# Nanobody mutations at the surface of ClpS

The surface covered by the binder combined helical stretches, bearing both hydrophobic and charged side chains, with neighboring loops rich in aspartate and threonine. It belonged to ClpS, the ATP-dependent Clp protease adapter protein of Nitratidesulfovibrio vulgaris.

Target sequence: MSNGPLAPGYDSDILVEDDVRLPRMYRVLLHNDDYTTMEFVVSILVEVFRKTAEQATAIMLAVHRDGVGECGVYTFEVAETKAAIVHARARREGYPLRCSTEEV

The binder was a nanobody (VHH) of 119 residues, numbered here sequentially rather than by an antibody scheme.

Starting sequence: EVKLVESGGGLVQPGGSLRLSCAASGFTYSEILMGWYRQTPGKQRDLVADIFESGTAFYGDSVKGRFTISRDNTKNTVYLQMNSLKPEDTAVYYCARIEWSGRDITYYWGQGTQVTVSS

Folding the sequences together gives this model.
């Protein structure tokens, strides 16, 4: 097994690396549900992910249309922090909005 | 058929104000949102502002603090109050309505109304 850009399933359990030249990056995803309002999703995208109104509206529509939408790509700690913030804000409003991360 | 009728465009001096209106009719599906886009010749339409049925609104960066979108749901009408107008706001302004149509999203556009900001 090589340490390169290969098929899914390469070793991904190393999350803390000191090699700053090749940080692992993670995409943050929002998932559609039947209860979270579209306006709440836009507010999350603007406030947590710093999207413009136009970008946030496009991503929100993609979440609704496709079931999932990409919010951005970040280092592990930033991606996990943003997902946690999304969950905390959603639950405070009573929404089941799910935010996940996955390695790029 | 969904029909969107814009009005309120015109010629105005820099620093002036205009109020655009968009009356919607003929819809049979639930609205997702309505909004205003603008376009200069040779460029794609840019989002100016959008508004949900609840009244919650979002704005493009270049118009924040100067433009206000609002709605009257009893008249199915959306408004754009444009203050502190600048020459770069010169464009054709289009009303948009986005609906659910079954499992898909459908965009409807008005005919456009010209806004010209010039000394």
């Amino acid at each position: 097994m090589s340490n390169g850009p290969l098929a899914p399933g390469y070793d991904s359990d190393i999350l803390v690396e000191d090699d700053v030249r090749l940080p692992r990056m993670y995409r943050v995803l929002l998932h559609n549900d039947d209860y979270t309002t579209m306006e709440f999703v836009v507010s999350i995208l603007v406030e947590v992910f710093r999207k413009t109104a136009e970008q946030a509206t496009a991503i929100m529509l993609a979440v609704h249309r496709d079931g999932v939408g990409e919010c951005g790509v970040y280092t592990f700690e930033v991606a996990e922090t943003k997902a946690a913030i999304v969950h905390a804000r959603a639950r405070r409003e009573g929404y089941p909005l799910r935010c996940s991360t996955e390695e790029v | 058929e969904v029909k969107l009728v814009e009005s309120g465009g015109g010629l105005v001096q820099p620093g002036g104000s205009l109020r655009l209106s968009c009356a919607a009719s003929g819809f049979t599906y639930s609205e997702i949102l309505m909004g205003w886009y603008r376009q200069t010749p040779g460029k794609q339409r840019d989002l100016v502002a959008d508004i949900f049925e609840s009244g919650t609104a979002f704005y493009g960066d270049s118009v924040k603090g100067r433009f206000t979108i609002s709605r009257d749901n009893t008249k199915n009408t959306v408004y754009l109050q444009m203050n502190s107008l600048k020459p770069e706001d010169t464009a054709v302004y289009y009303c948009a309505r986005i609906e659910w149509s079954g499992r898909d999203i459908t965009y409807y556009w008005g005919q456009g109304t010209q806004v010209t900001v010039s000394s």

Every structure and change in binding described here was predicted, not measured.

## Trp100Lys

Introducing Trp100Lys into CDR3 greatly raised predicted affinity over the starting design. With tryptophan, the nanobody could not be placed reliably on the target. Lysine hydrogen-bonded to the backbone of target Asp33 and Thr36 and lay against target Met38 and His64. Its flexible chain and charged tip probably suited a site where backbone carbonyls offered hydrogen-bond acceptors. The mutation was carried forward.

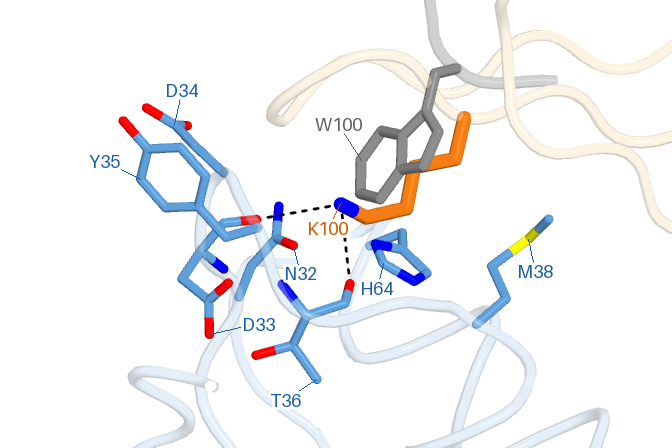
Trp100Lys near target Asp33, Thr36, Met38 and His64, with the old binder laid onto the new pose, the old side chain gray, the new one orange and target residues blue. Dashes in these pictures mark polar contacts in a single prediction; a bond that most other predictions lack is treated as absent in the text.

## Arg103Asp

The call for Arg103Asp was that predicted binding stayed about flat. In CDR3, arginine had formed a salt bridge with target Asp34, contacted Asp33 and hydrogen-bonded to the Asn32 backbone. Aspartate hydrogen-bonded to Asn32 but put a negative charge beside Asp34. Elsewhere, binder Ile105 met target Leu61, and binder Lys100 lost its bond to Thr36. The salt bridge appeared dispensable, and the mutation was not kept.

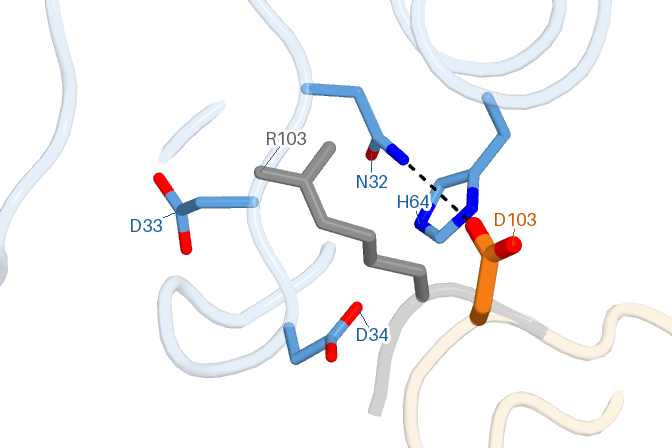
Arg103Asp beside target Asn32, Asp33, Asp34 and His64.

## Gly102Lys

Carrying Gly102Lys, the binder formed a modelled interaction that roughly matched that of the best design so far. The CDR3 glycine had only grazed target Asp33 and Asp34. Lysine rested against Asp34 but formed no salt bridge, which may explain why the opposite charges brought no gain. Glycine stayed.

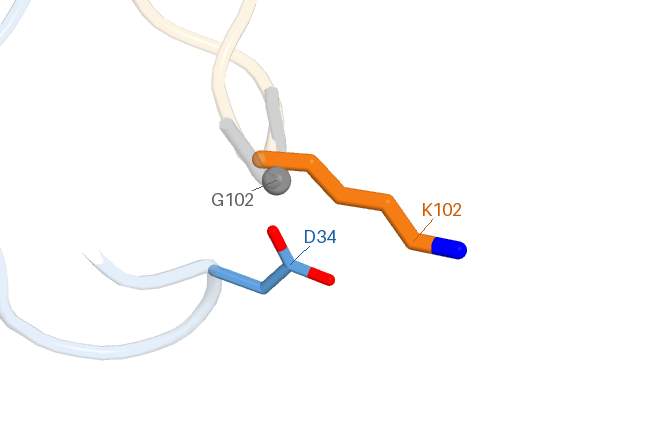
Gly102Lys beside target Asp34.

## Lys100Leu

For Lys100Leu, the predicted binding verdict was unfavorable. Leucine kept contact with target Met38 but gave up His64 and the backbone bonds to Asp33 and Thr36, and the nanobody adopted a different pose. A nonpolar side chain cannot donate hydrogen bonds, and hydrophobic contact alone seemed a poor substitute. Lysine was retained.

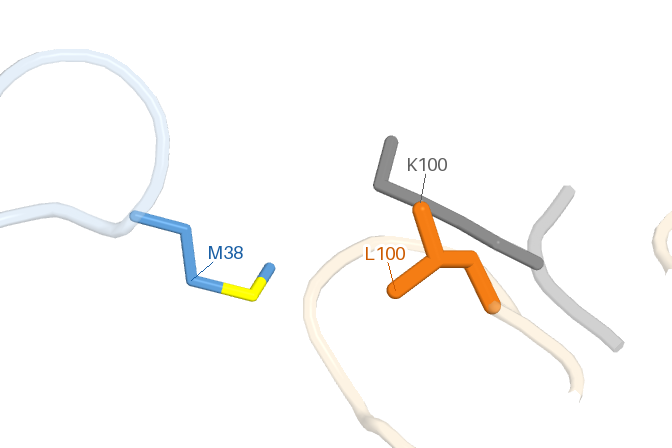
Lys100Leu near target Met38, with the old binder laid onto the new pose.

## Ile32Glu

The computed affinity with Ile32Glu marked a decline from the best design so far. Both side chains at this CDR1 position only brushed target Met38, so the direct contacts did not explain the result. Elsewhere, binder Lys100 lost its bond to target Thr36 and binder Ile98 left Met38. These losses may have outweighed gains such as binder Ile105 reaching Met38. The candidate was dropped.

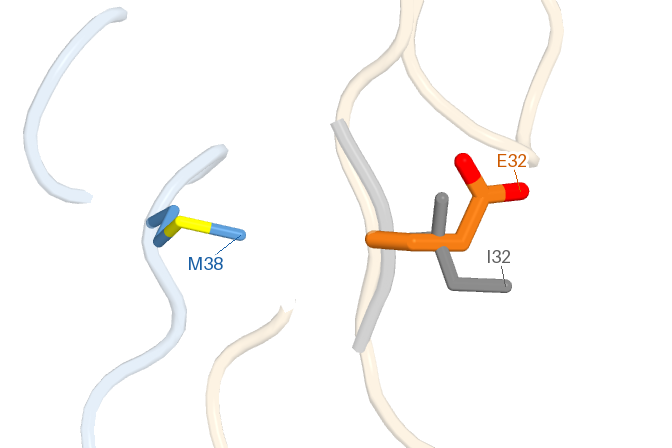
Ile32Glu near target Met38.

## Phe58Ile

When Phe58Ile was assessed, the binder outperformed the best design so far in predicted binding. In CDR2, phenylalanine had leaned on target Val42, Val46 and Ala53, whereas isoleucine kept only Ala53. The backbones of binder Asp61 and Arg103 gained hydrogen bonds to target Glu54 and Asn32, respectively, although other contacts lapsed, including the bond from binder Asp50 to target Thr57. The smaller side chain may have let the interface settle more comfortably. The mutation was carried forward alongside Lys100.

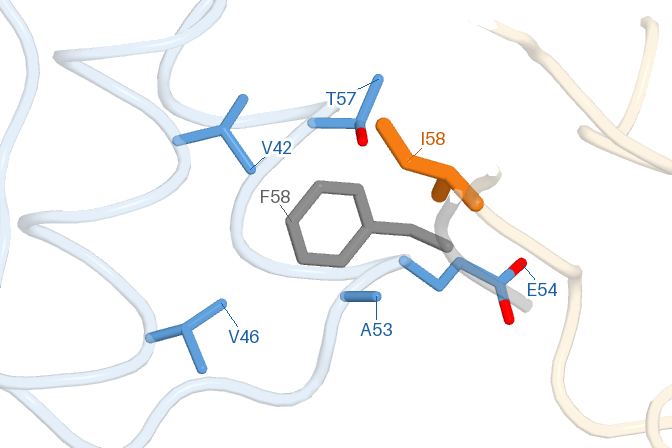
Phe58Ile with target Val42, Val46, Ala53, Glu54 and Thr57.

## Glu31Ser

Introducing Glu31Ser into CDR1 sharply lowered predicted affinity. Glutamate had lain along target Thr37 and Met38 and hydrogen-bonded to the backbone of Met38 and Glu39, despite the nearby negative charge of Glu39. Serine kept only the Met38 bond. It was probably too short to cover this stretch, and a new salt bridge from binder Lys64 to target Glu54 did not compensate. Glutamate stayed.

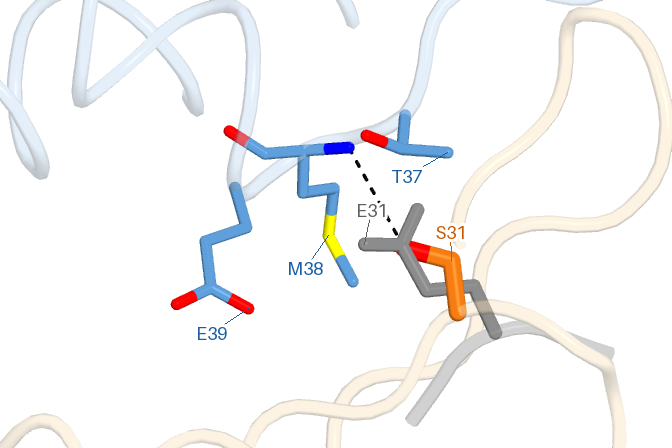
Glu31Ser beside target Thr37, Met38 and Glu39.

## Lys100Trp

The call for Lys100Trp was that predicted binding went far down. Restoring the starting residue removed the lysine that had bonded to target Asp33 and Thr36, and no dependable placement remained, even with binder Ile58 present. The rigid, bulky indole presumably could not reach those backbone groups in the same way. The reversion was discarded.

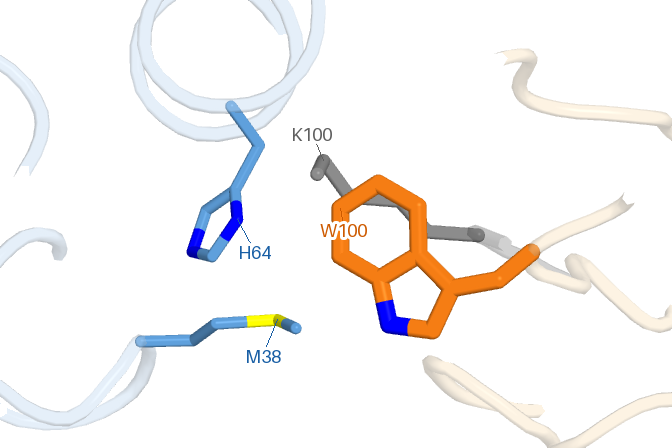
Lys100Trp near target Met38 and His64, with the old binder laid onto the new pose.

## Lys100Met

Carrying Lys100Met, the binder formed an interaction predicted to be weaker than that of the best design so far. Of lysine's target partners, methionine kept only His64. The pose shifted, and binder Glu31 lost its hold on target Thr37 and Met38, while binder Ile32 met Met38 and Leu61. Methionine resembles lysine in shape and flexibility, which suggested that the charged, hydrogen-bonding tip mattered. Lysine again stayed.

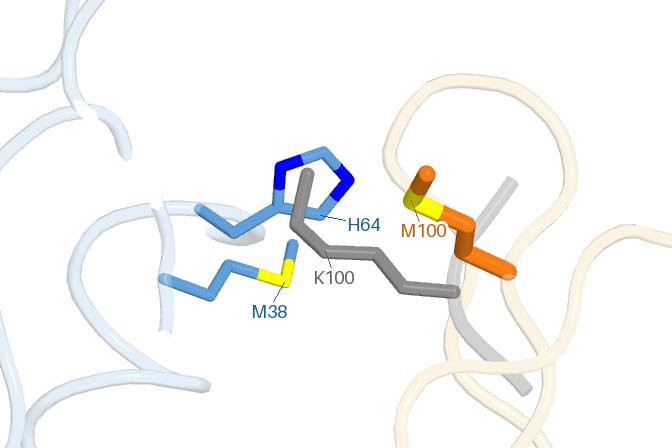
Lys100Met near target Met38 and His64, with the old binder laid onto the new pose.

## Phe52Gly

For Phe52Gly, the computed binding verdict was strongly unfavorable. The CDR2 ring had covered target Met38 and Glu39, and without it the nanobody had no well-defined position. Glycine both removes a packing surface and loosens the backbone, and either effect could have contributed. Phenylalanine was retained.

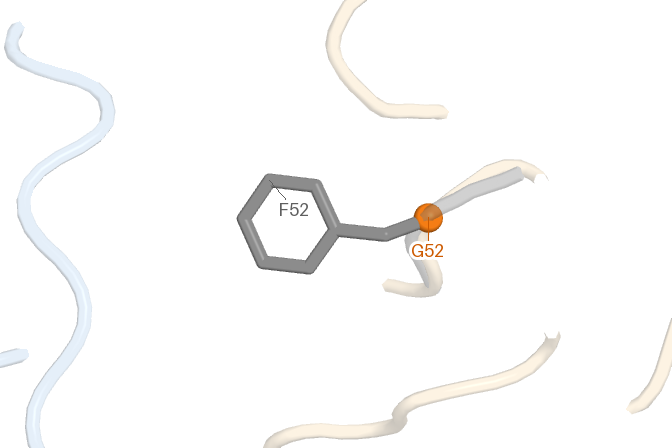
Phe52Gly with the old binder laid onto the new pose and no target residue close enough to be drawn.

## Gly102His

The expected affinity with Gly102His marked a steep decline from the best design so far. Glycine had made only glancing contact with target Asp33 and Asp34, yet with histidine the complex could not be modelled reliably. The contacts did not explain this, and the earlier tolerance of lysine argued against a strict need for glycine. The candidate was dropped.

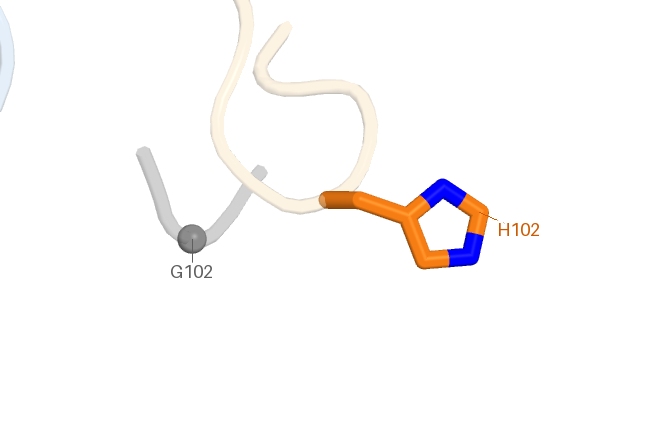
Gly102His with the old binder laid onto the new pose and no target residue near enough to be shown.

## Lys100Arg

When Lys100Arg was assessed, the binder was predicted to outperform the best design so far. Arginine preserved the backbone bonds to target Asp33 and Thr36 and the contacts with Met38 and His64, while adding hydrogen bonds to Asn32 and His64. Its guanidinium group can donate in several directions, which probably satisfied more of this polar site. Binder Leu33 and Leu47 also gained contact with target Met38 and Ala53, respectively, though binder Glu31 lost its bond to the Glu39 backbone. Arg100 was carried forward with Ile58.

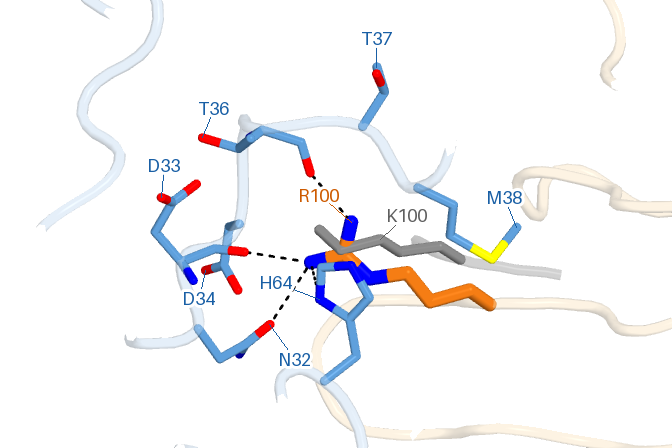
Lys100Arg among target Asn32, Asp33, Thr36, Met38 and His64.

## Arg103Ser

Introducing Arg103Ser left predicted affinity about the same. By this stage, arginine lay against target His64 and hydrogen-bonded to the backbone of Arg65 and Asp66. Serine merely skimmed Asn32, His64 and Arg65, while binder Ile105 picked up contact with His64, perhaps offsetting the loss. The mutation was not adopted.

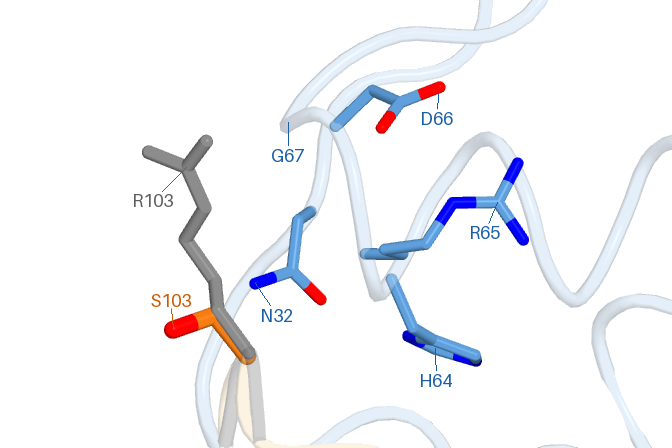
Arg103Ser near target Asn32, His64, Arg65 and Asp66.

## Tyr59Met

The call for Tyr59Met was that computed binding remained essentially level. Either residue at this CDR2 position scarcely reached target Ala53, so the side chain probably contributed little. Changes elsewhere were mixed: binder Ile58 gained contact with target Val42, for example, while binder Arg103 lost its bond to Arg65. Tyrosine stayed.

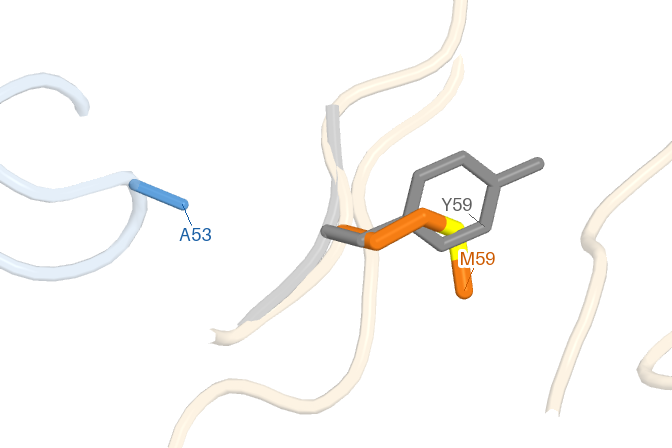
Tyr59Met near target Ala53.

## The resulting design

The best design overall carried Phe58Ile + Trp100Arg. It was predicted to bind far better than the start, with a confidently modelled interface.

Final sequence: EVKLVESGGGLVQPGGSLRLSCAASGFTYSEILMGWYRQTPGKQRDLVADIFESGTAIYGDSVKGRFTISRDNTKNTVYLQMNSLKPEDTAVYYCARIERSGRDITYYWGQGTQVTVSS

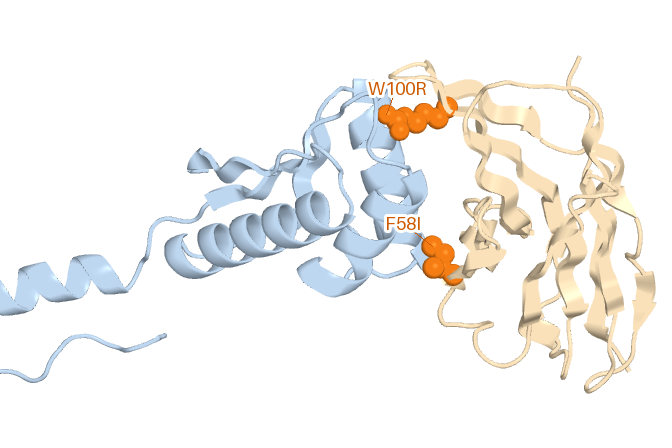
The whole final complex, with the target pale blue, the binder pale orange and the side chains of Phe58Ile + Trp100Arg as orange spheres.

## What ClpS wanted from a binder

Above all, the predictions favored a long, positively charged hydrogen-bond donor at binder position 100, reaching the backbone of target Asp33 and Thr36. Arginine did best and lysine came next, while leucine, methionine and especially tryptophan were residues to avoid.

Around target Met38, the predictions favored keeping binder Glu31 for its reach and hydrogen bonding, and Phe52 for its aromatic surface. Shrinking either was very costly, whereas at binder position 58, facing target Ala53, the smaller isoleucine was preferred to phenylalanine. Binder Ile98, Ile105 and Tyr107 covered target Leu61 in the final model, but their importance went untested.

The mutations tried at binder positions 59 and 103 made little predicted difference. Slight contact did not guarantee tolerance, however: the predictions disfavored glutamate at binder position 32 and, far more strongly, histidine at position 102.